Mutating a minibinder against a Streptomyces SH3b domain

The target, from a Streptomyces SH3b domain-containing protein: MLRTLRRLSALTLIPAALALPLAGTATATSTPPSGIGTGYPLSNYVGTPHPLLDVGTTCTRVTDTRSAKNSEDSGRVITLYLDPRCETPVAIIPPGDGWAWIAEVGAMSYTTSAA

The starting design, a 69-residue minibinder: QIYYKLFKKFKKKMKNEEEEKAFQELQGLFLLAKMKKDKKLLDEFREKAEKFDPELGIFVKMLEKYINQ

Backbone model:
Amino acid sequence: MLRTLRRLSALTLIPAALALPLAGTATATSTPPSGIGTGYPLSNYVGTPHPLLDVGTTCTRVTDTRSAKNSEDSGRVITLYLDPRCETPVAIIPPGDGWAWIAEVGAMSYTTSAA
Amino acid sequence: QIYYKLFKKFKKKMKNEEEEKAFQELQGLFLLAKMKKDKKLLDEFREKAEKFDPELGIFVKMLEKYINQ
């Protein structure tokens, strides 16, 4: 650990120990994207979250989404589809609700509508 | 839309992850049957829903009228 290694040599190249420059890994998470809901690549709300925006009737592609939540105050219903063209619906998520499991292959597109 | 509220009601009755997955699949089948207005998909949905929960069978009769519009 750093507290024990600081003493070897003043010129110790600790880029690995200072691999803490993981700063690049943290900057994106300090201000997560926002939307009316959140999609996840794995079941049970696991994996890197991605926002679901209020896109209306415009069929919008999404990263494979295997679980998702809709914010309680969104005022919108989210409809998820298995295909990228909003032709095969798979789930509907009203405000304040979510699905911990959405199809094994994951959803590929979505629309929103009035709650 | 009244049907998503009914799905939310029945979702609360799920006791474990296996039941929730099965119910999610039922919702997907319903949505597809509604979108395509496909009698065979509606029949499949009805059969699976009645096996899943007899009370849901009553709900399905209401949904069938909506789909056939």

The target site includes strand residues Val77, Val90 to Ile92 and Gly96 to Trp99, with neighbouring loops bearing Cys86 to Pro89, Pro94, Pro95 and Trp101. The binder meets it with two helices. All structures and changes in binding described here come from computation, and none has been measured. Each variant is compared with the parent sequence, meaning the best design up to that point.

Problem: In binder helix 2, Gly28 grazes target Pro89 and Val90, while Met35 rests against Glu87 and Pro89. What follows from combining p.Gly28Ala and p.Met35Gln?

Solution: Predicted affinity decreases sharply. No reliable complex is modelled, and the pairing obscures each mutation's share. The starting design remains the parent.

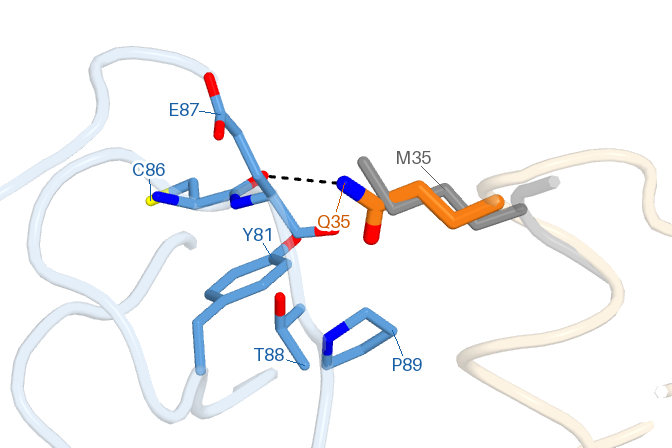
Binder p.Met35Gln near target Glu87 and Pro89, with the old side chain gray, the new one orange and target residues blue. Dashes in these pictures mark polar contacts in a single prediction; the text counts only contacts that most of the models share.

Problem: Binder Lys11, in helix 1, forms a salt bridge with target Asp97, hydrogen-bonds to the Gly98 backbone and touches Trp99. What does p.Lys11Tyr do?

Solution: It is expected to reduce affinity greatly and is dropped. The binder has no convincing placement, probably because neutral tyrosine cannot replace the charge pairing with Asp97.

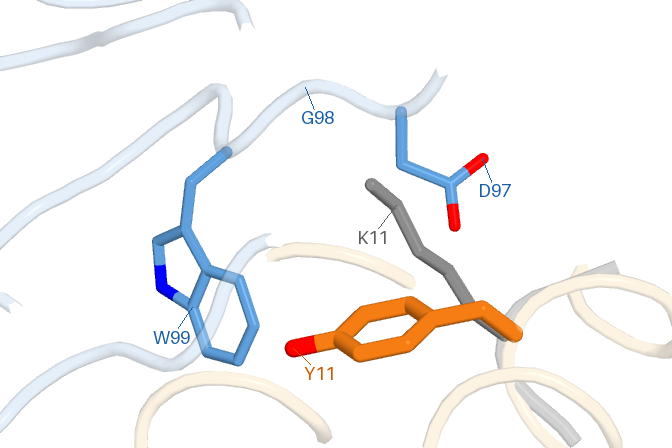
Binder p.Lys11Tyr beside target Asp97, Gly98 and Trp99.

Problem: Binder Tyr4, in helix 1, lies against target Val77, Ile92, Pro94 and Ala115. How does p.Tyr4Phe fare?

Solution: Predicted affinity falls steeply, and the binding mode becomes uncertain. Only a hydroxyl is removed, and it had no modelled hydrogen bond to the target, so the contacts do not explain the loss. Tyr4 stays.

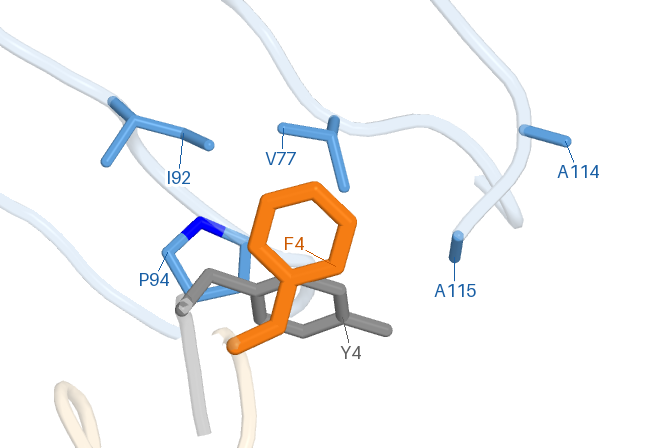
Binder p.Tyr4Phe among target Val77, Ile92, Pro94 and Ala115.

Problem: With binder Tyr4 on that same nonpolar patch, what is the effect of p.Tyr4Trp?

Solution: This mutation is expected to enhance affinity, and it enters the parent sequence. Tryptophan keeps target Val77, Pro94 and Ala115 and reaches Pro95 in place of Ile92. Its broad ring plausibly suits the proline surfaces.

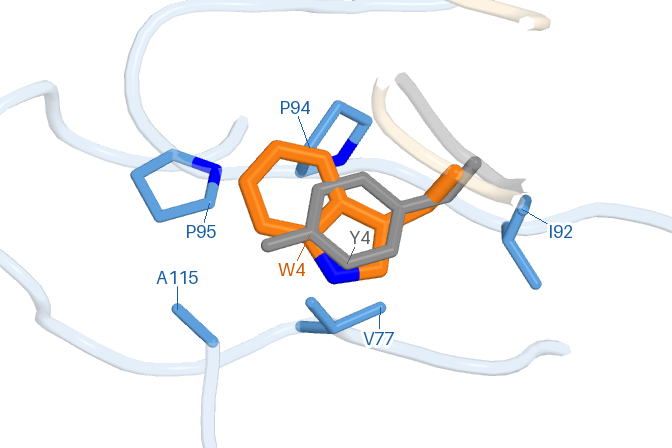
Binder p.Tyr4Trp with target Val77, Ile92, Pro94, Pro95 and Ala115.

Problem: Binder Trp4 now covers target Val77, Pro94, Pro95 and Ala115. What happens with p.Trp4Met?

Solution: A large decrease in affinity is predicted, with no dependable docking. A flexible chain may cover this patch less well than a flat ring. Trp4 is retained.

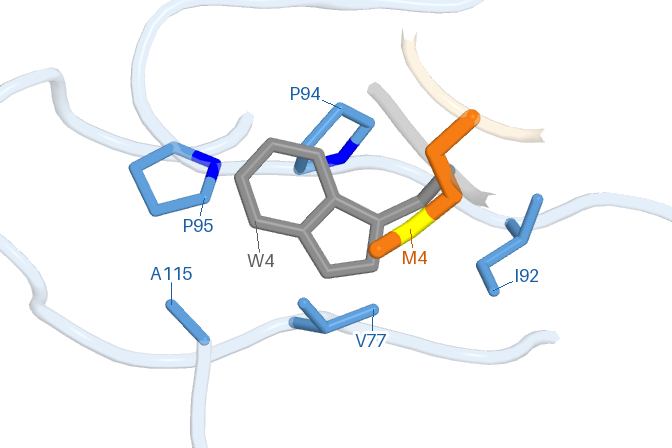
Binder p.Trp4Met near target Val77, Pro94, Pro95 and Ala115.

Problem: In binder helix 2, Phe23 contacts target Trp99 and Leu32 contacts Thr88. What comes of p.Phe23Leu with p.Leu32Gln?

Solution: Predicted affinity increases greatly, and both mutations are carried forward. Leu23 still meets Trp99, while Gln32 keeps Thr88, adds Pro89 and hydrogen-bonds to the Pro89 backbone. An amide can satisfy a backbone carbonyl as leucine cannot, which may help, but neither mutation is tested alone.

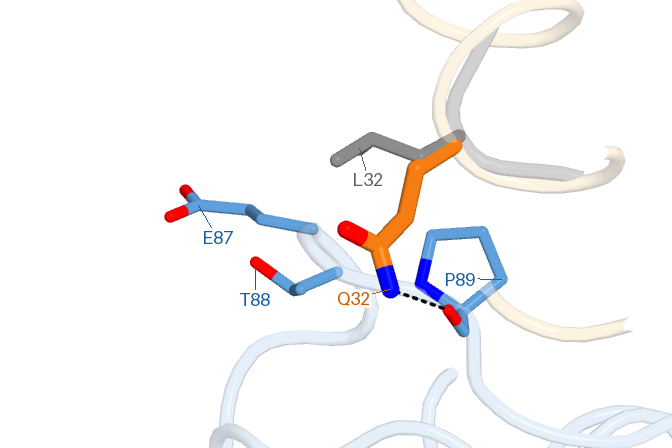
Binder p.Leu32Gln beside target Glu87, Thr88 and Pro89.

Problem: Binder Gly28 only brushes target Pro89 and Val90. What does p.Gly28Ala do by itself?

Solution: Predicted affinity is essentially unchanged, so the parent keeps glycine. The added methyl settles against Val90, apparently without much benefit. This hints that p.Met35Gln contributed to the first variant's loss, although the parent has since changed.

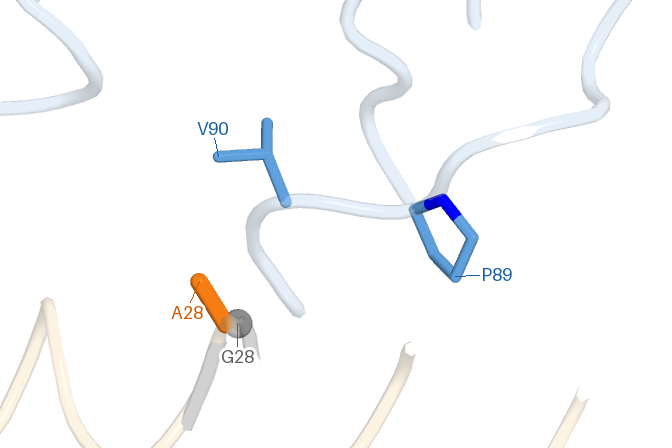
Binder p.Gly28Ala opposite target Pro89 and Val90.

Problem: At the same lightly touching binder glycine, how does p.Gly28Met compare?

Solution: It is expected to reduce affinity and is not kept. Methionine contacts target Val90, but binder Glu17 loses its hydrogen bond to target Asn44, and binder Glu25 leaves target Trp101. The longer side chain may nudge the helix out of position.

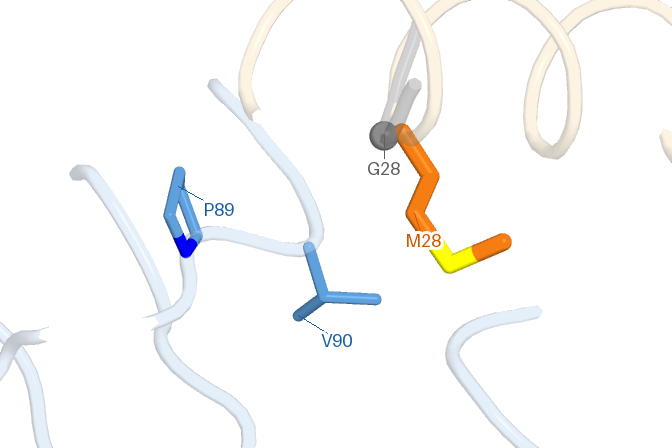
Binder p.Gly28Met opposite target Pro89 and Val90.

Problem: Binder Lys8, in helix 1, hydrogen-bonds to the target Pro95 backbone and touches Asp97. Binder Gln24, in helix 2, bonds to the Val90 backbone and lies against Trp99 and Trp101. What about p.Lys8Ser with p.Gln24Trp?

Solution: Predicted affinity drops substantially, and the parent stands. Ser8 hydrogen-bonds to Asp97 and Trp24 contacts both target tryptophans, but the backbone bonds disappear, as do the contacts of binder Glu17 and Glu25. Losing those backbone bonds may matter, though the mutations cannot be judged separately.

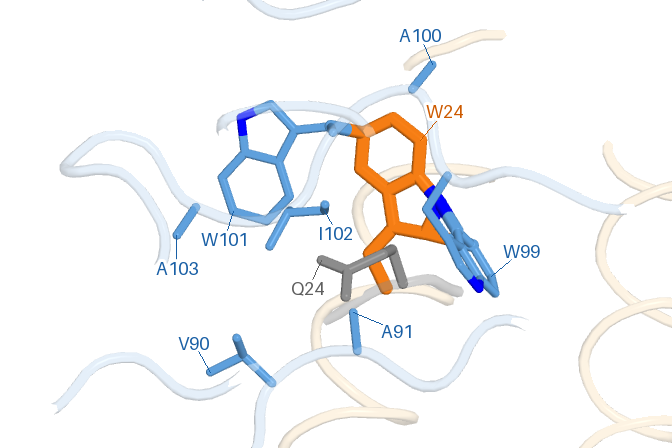
Binder p.Gln24Trp among target Val90, Trp99 and Trp101.

Problem: In the current parent, binder Trp4 touches target Val77, Ile92, Pro94 and Ala115. What does the reversion p.Trp4Tyr bring?

Solution: Predicted affinity holds about level, and Trp4 stays. Tyrosine touches the same residues, so tryptophan's earlier advantage seems to depend on the rest of the binder.

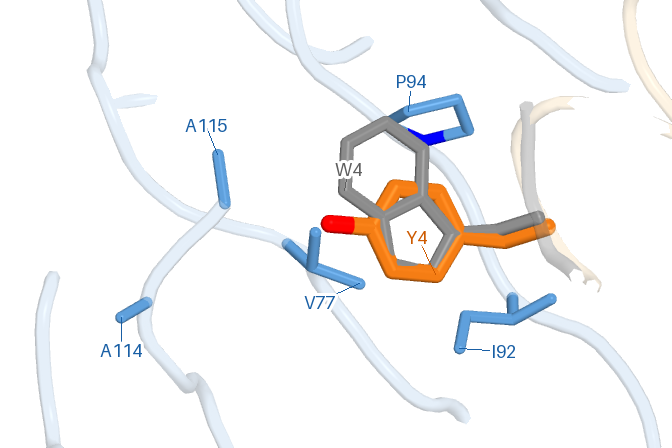
Binder p.Trp4Tyr among target Val77, Ile92, Pro94 and Ala115.

Problem: Binder Glu20, in helix 2, leans on target Trp99, and binder Gln32 touches Thr88 and bonds to the Pro89 backbone. How do p.Glu20Leu and p.Gln32Tyr perform together?

Solution: They are expected to reduce affinity markedly, and neither is adopted. No trustworthy arrangement emerges. Removing the Gln32 amide is one possible cause, but the change at position 20 could also be responsible.

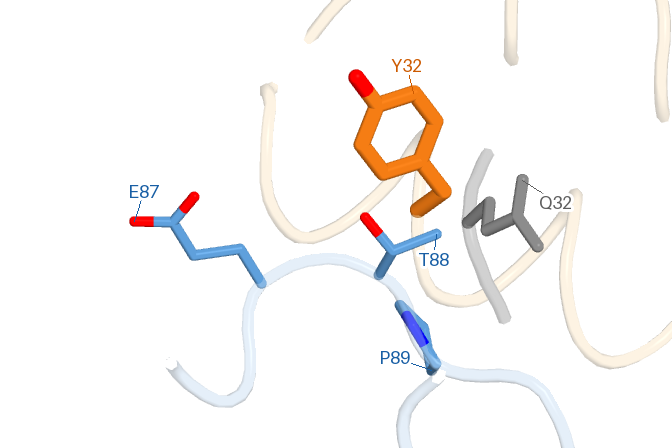
Binder p.Gln32Tyr beside target Glu87, Thr88 and Pro89.

Problem: Binder Leu23 and Gln24 both contact target Trp99, with Gln24 also reaching Trp101 and the Val90 backbone. What results from p.Leu23Met plus p.Gln24Met?

Solution: Predicted affinity decreases greatly, leaving the parent in place and the variant's position unresolved. Methionine resembles glutamine in length but cannot donate a hydrogen bond to Val90, which may account for part of the loss.

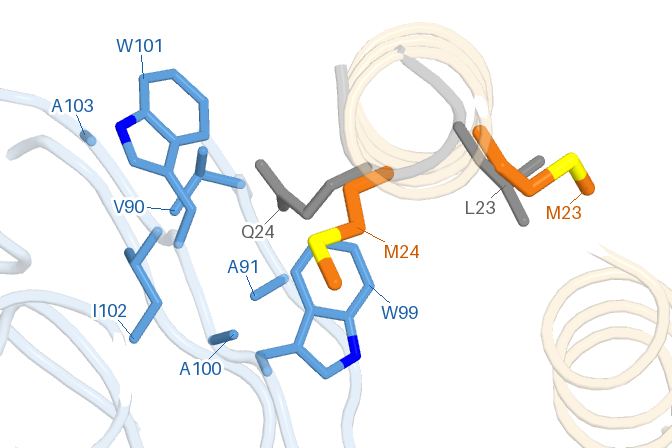
Binder p.Leu23Met and p.Gln24Met near target Val90, Trp99 and Trp101.

Problem: Binder Glu20 rests on target Trp99, and binder Gly28 sits just off Pro89 and Val90. What is predicted for p.Glu20Met with p.Gly28Glu?

Solution: A steep fall in affinity is expected, without a credible complex, so both are discarded. Glutamate may bring too much bulk and charge beside Val90, though its effect is not isolated.

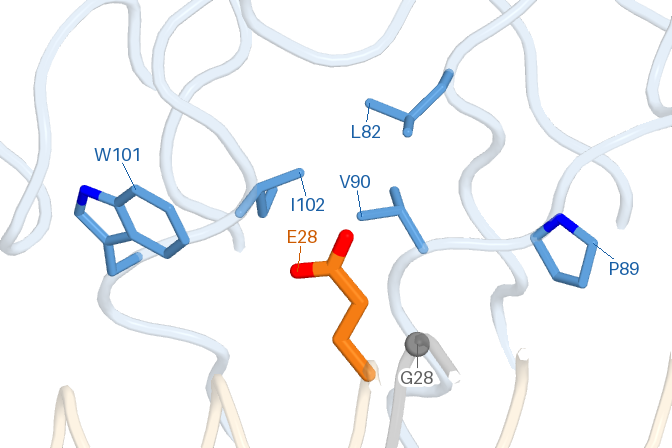
Binder p.Gly28Glu near target Pro89, Val90 and Trp101.

Problem: Binder Met35 lies against target Glu87 and Pro89. What difference does p.Met35Lys make?

Solution: Computed affinity barely moves, and Met35 is kept. Lysine preserves these contacts, presumably through its long hydrocarbon stem, and hydrogen-bonds to the target Cys86 backbone. Binder Gln24 gains target Ile102, while binder Glu17 loses its bond to Asn44. The gains and loss may offset each other.

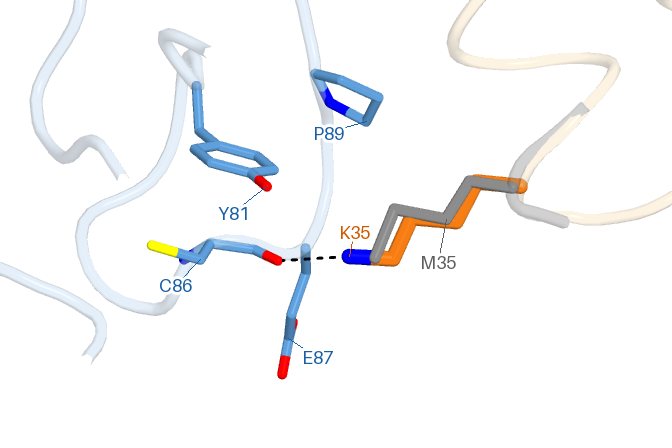
Binder p.Met35Lys beside target Cys86, Glu87 and Pro89.

Problem: Binder Gln24 and Gln32 hydrogen-bond to the target backbone at Val90 and Pro89, respectively. How does a variant with p.Gln24Tyr and p.Gln32Phe fare?

Solution: Predicted affinity is much lower, and no well-defined binding mode appears. Both amides give way to bulky rings, probably sacrificing the backbone bonds, though either mutation could dominate. The glutamines remain.

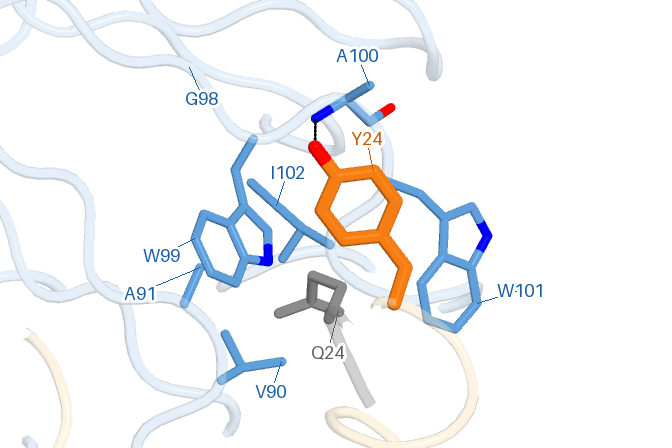
Binder p.Gln24Tyr among target Val90, Trp99 and Trp101.

Problem: Binder Gln27, in helix 2, lies against target Ile92 and Trp99, hydrogen-bonding to the backbone of the former and to the latter. What follows from p.Gln27Glu?

Solution: The mutation is expected to reduce affinity severely and is set aside. The complex cannot be modelled with certainty. Glutamate has nearly the same shape, so the likely causes are the missing hydrogen-bond donor and a charge placed among nonpolar side chains.

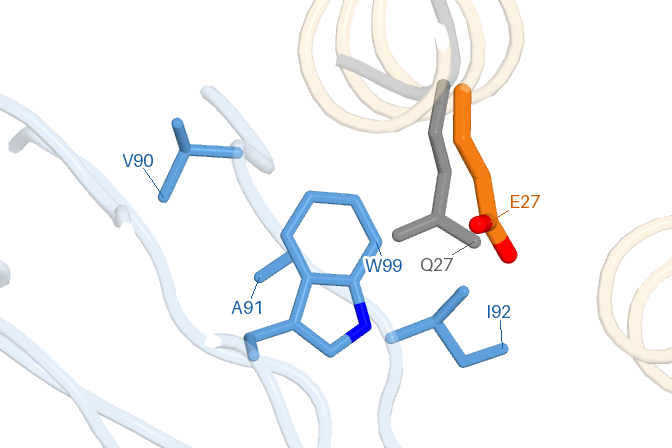
Binder p.Gln27Glu beside target Ala91, Ile92 and Trp99.

Problem: Binder Glu20 touches target Trp99, and binder Leu31, also in helix 2, covers Pro89, Ala91 and Ile92. What do p.Glu20Ser and p.Leu31Asn do jointly?

Solution: Predicted affinity declines heavily, with no reliable placement, and the parent is unchanged. Polar asparagine seems poorly suited to this nonpolar surface, but shortening residue 20 may contribute too.

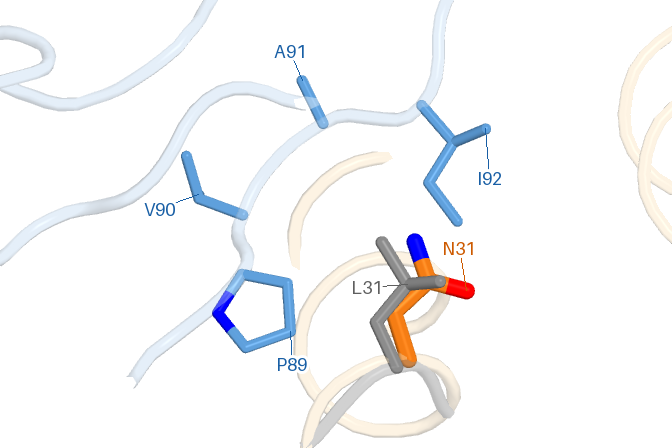
Binder p.Leu31Asn facing target Pro89, Ala91 and Ile92.

Problem: Starting again from binder Leu31 on target Pro89, Ala91 and Ile92, what does p.Leu31Phe do?

Solution: It is expected to reduce affinity greatly, so leucine stays. The ring retains Pro89 and Ile92 but loses Ala91. Elsewhere, binder Tyr3 leaves target Ile92, binder Glu25 leaves Trp101, binder Glu17 trades Asn44 for Trp101, and binder Gln24 gains contact and a backbone bond with Ile102. Such widespread changes suggest that the larger ring shifts the binder.

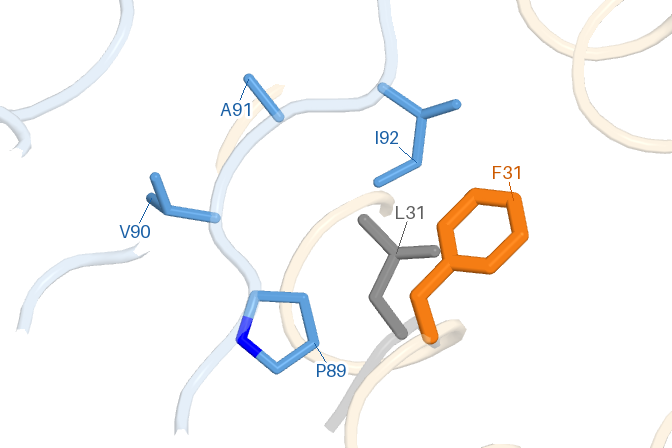
Binder p.Leu31Phe facing target Pro89, Ala91 and Ile92.

Problem: Binder Lys8 bonds to the target Pro95 backbone and touches Asp97, while binder Gln24 bonds to the Val90 backbone and touches Trp99 and Trp101. What is the effect of p.Lys8His with p.Gln24Ile?

Solution: Predicted affinity decreases sharply, and neither mutation is kept. His8 touches and hydrogen-bonds to Asp97, and Ile24 contacts Ala91, Trp99 and Trp101. Both backbone bonds are lost, and the new contacts apparently do not compensate.

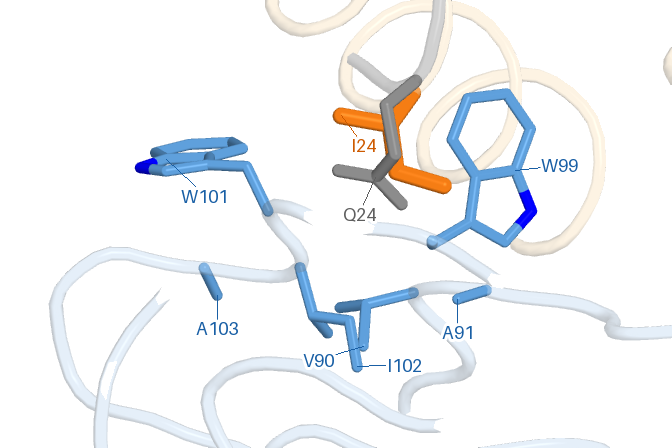
Binder p.Gln24Ile among target Val90, Ala91, Trp99 and Trp101.

The best design overall carries p.Tyr4Trp, p.Phe23Leu and p.Leu32Gln. Its interface is modelled with confidence, and its predicted affinity is far higher than that of the starting design.

Its sequence: QIYWKLFKKFKKKMKNEEEEKALQELQGLFLQAKMKKDKKLLDEFREKAEKFDPELGIFVKMLEKYINQ

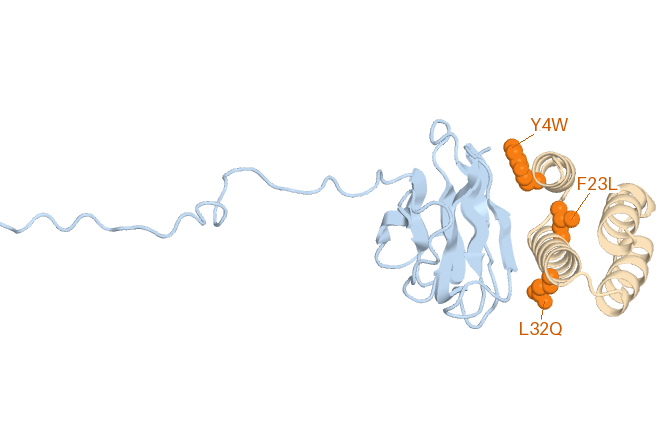
The final complex, with the target pale blue, the binder pale orange and side chains that differ from the start as orange spheres.

The predictions favor a binder that covers this target's nonpolar patches while hydrogen-bonding to its exposed backbone. In helix 1, they favor tryptophan or tyrosine at position 4 against target Val77, Ile92 and Pro94, and lysine at 11 to pair with Asp97. In helix 2, they favor glutamine at 27 for the Ile92 backbone and Trp99, leucine at 31 over Pro89, Ala91 and Ile92, and glycine or alanine at 28. Position 35 accepts methionine or lysine.

Binder Lys8, Gln24 and Gln32, which bond to the target backbone, also look worth keeping, as do Glu20 and Leu23 on target Trp99, although these positions change only in paired mutations. The predictions argue against phenylalanine or methionine at 4, tyrosine at 11, an acid at 27, a long side chain at 28 and an aromatic ring at 31.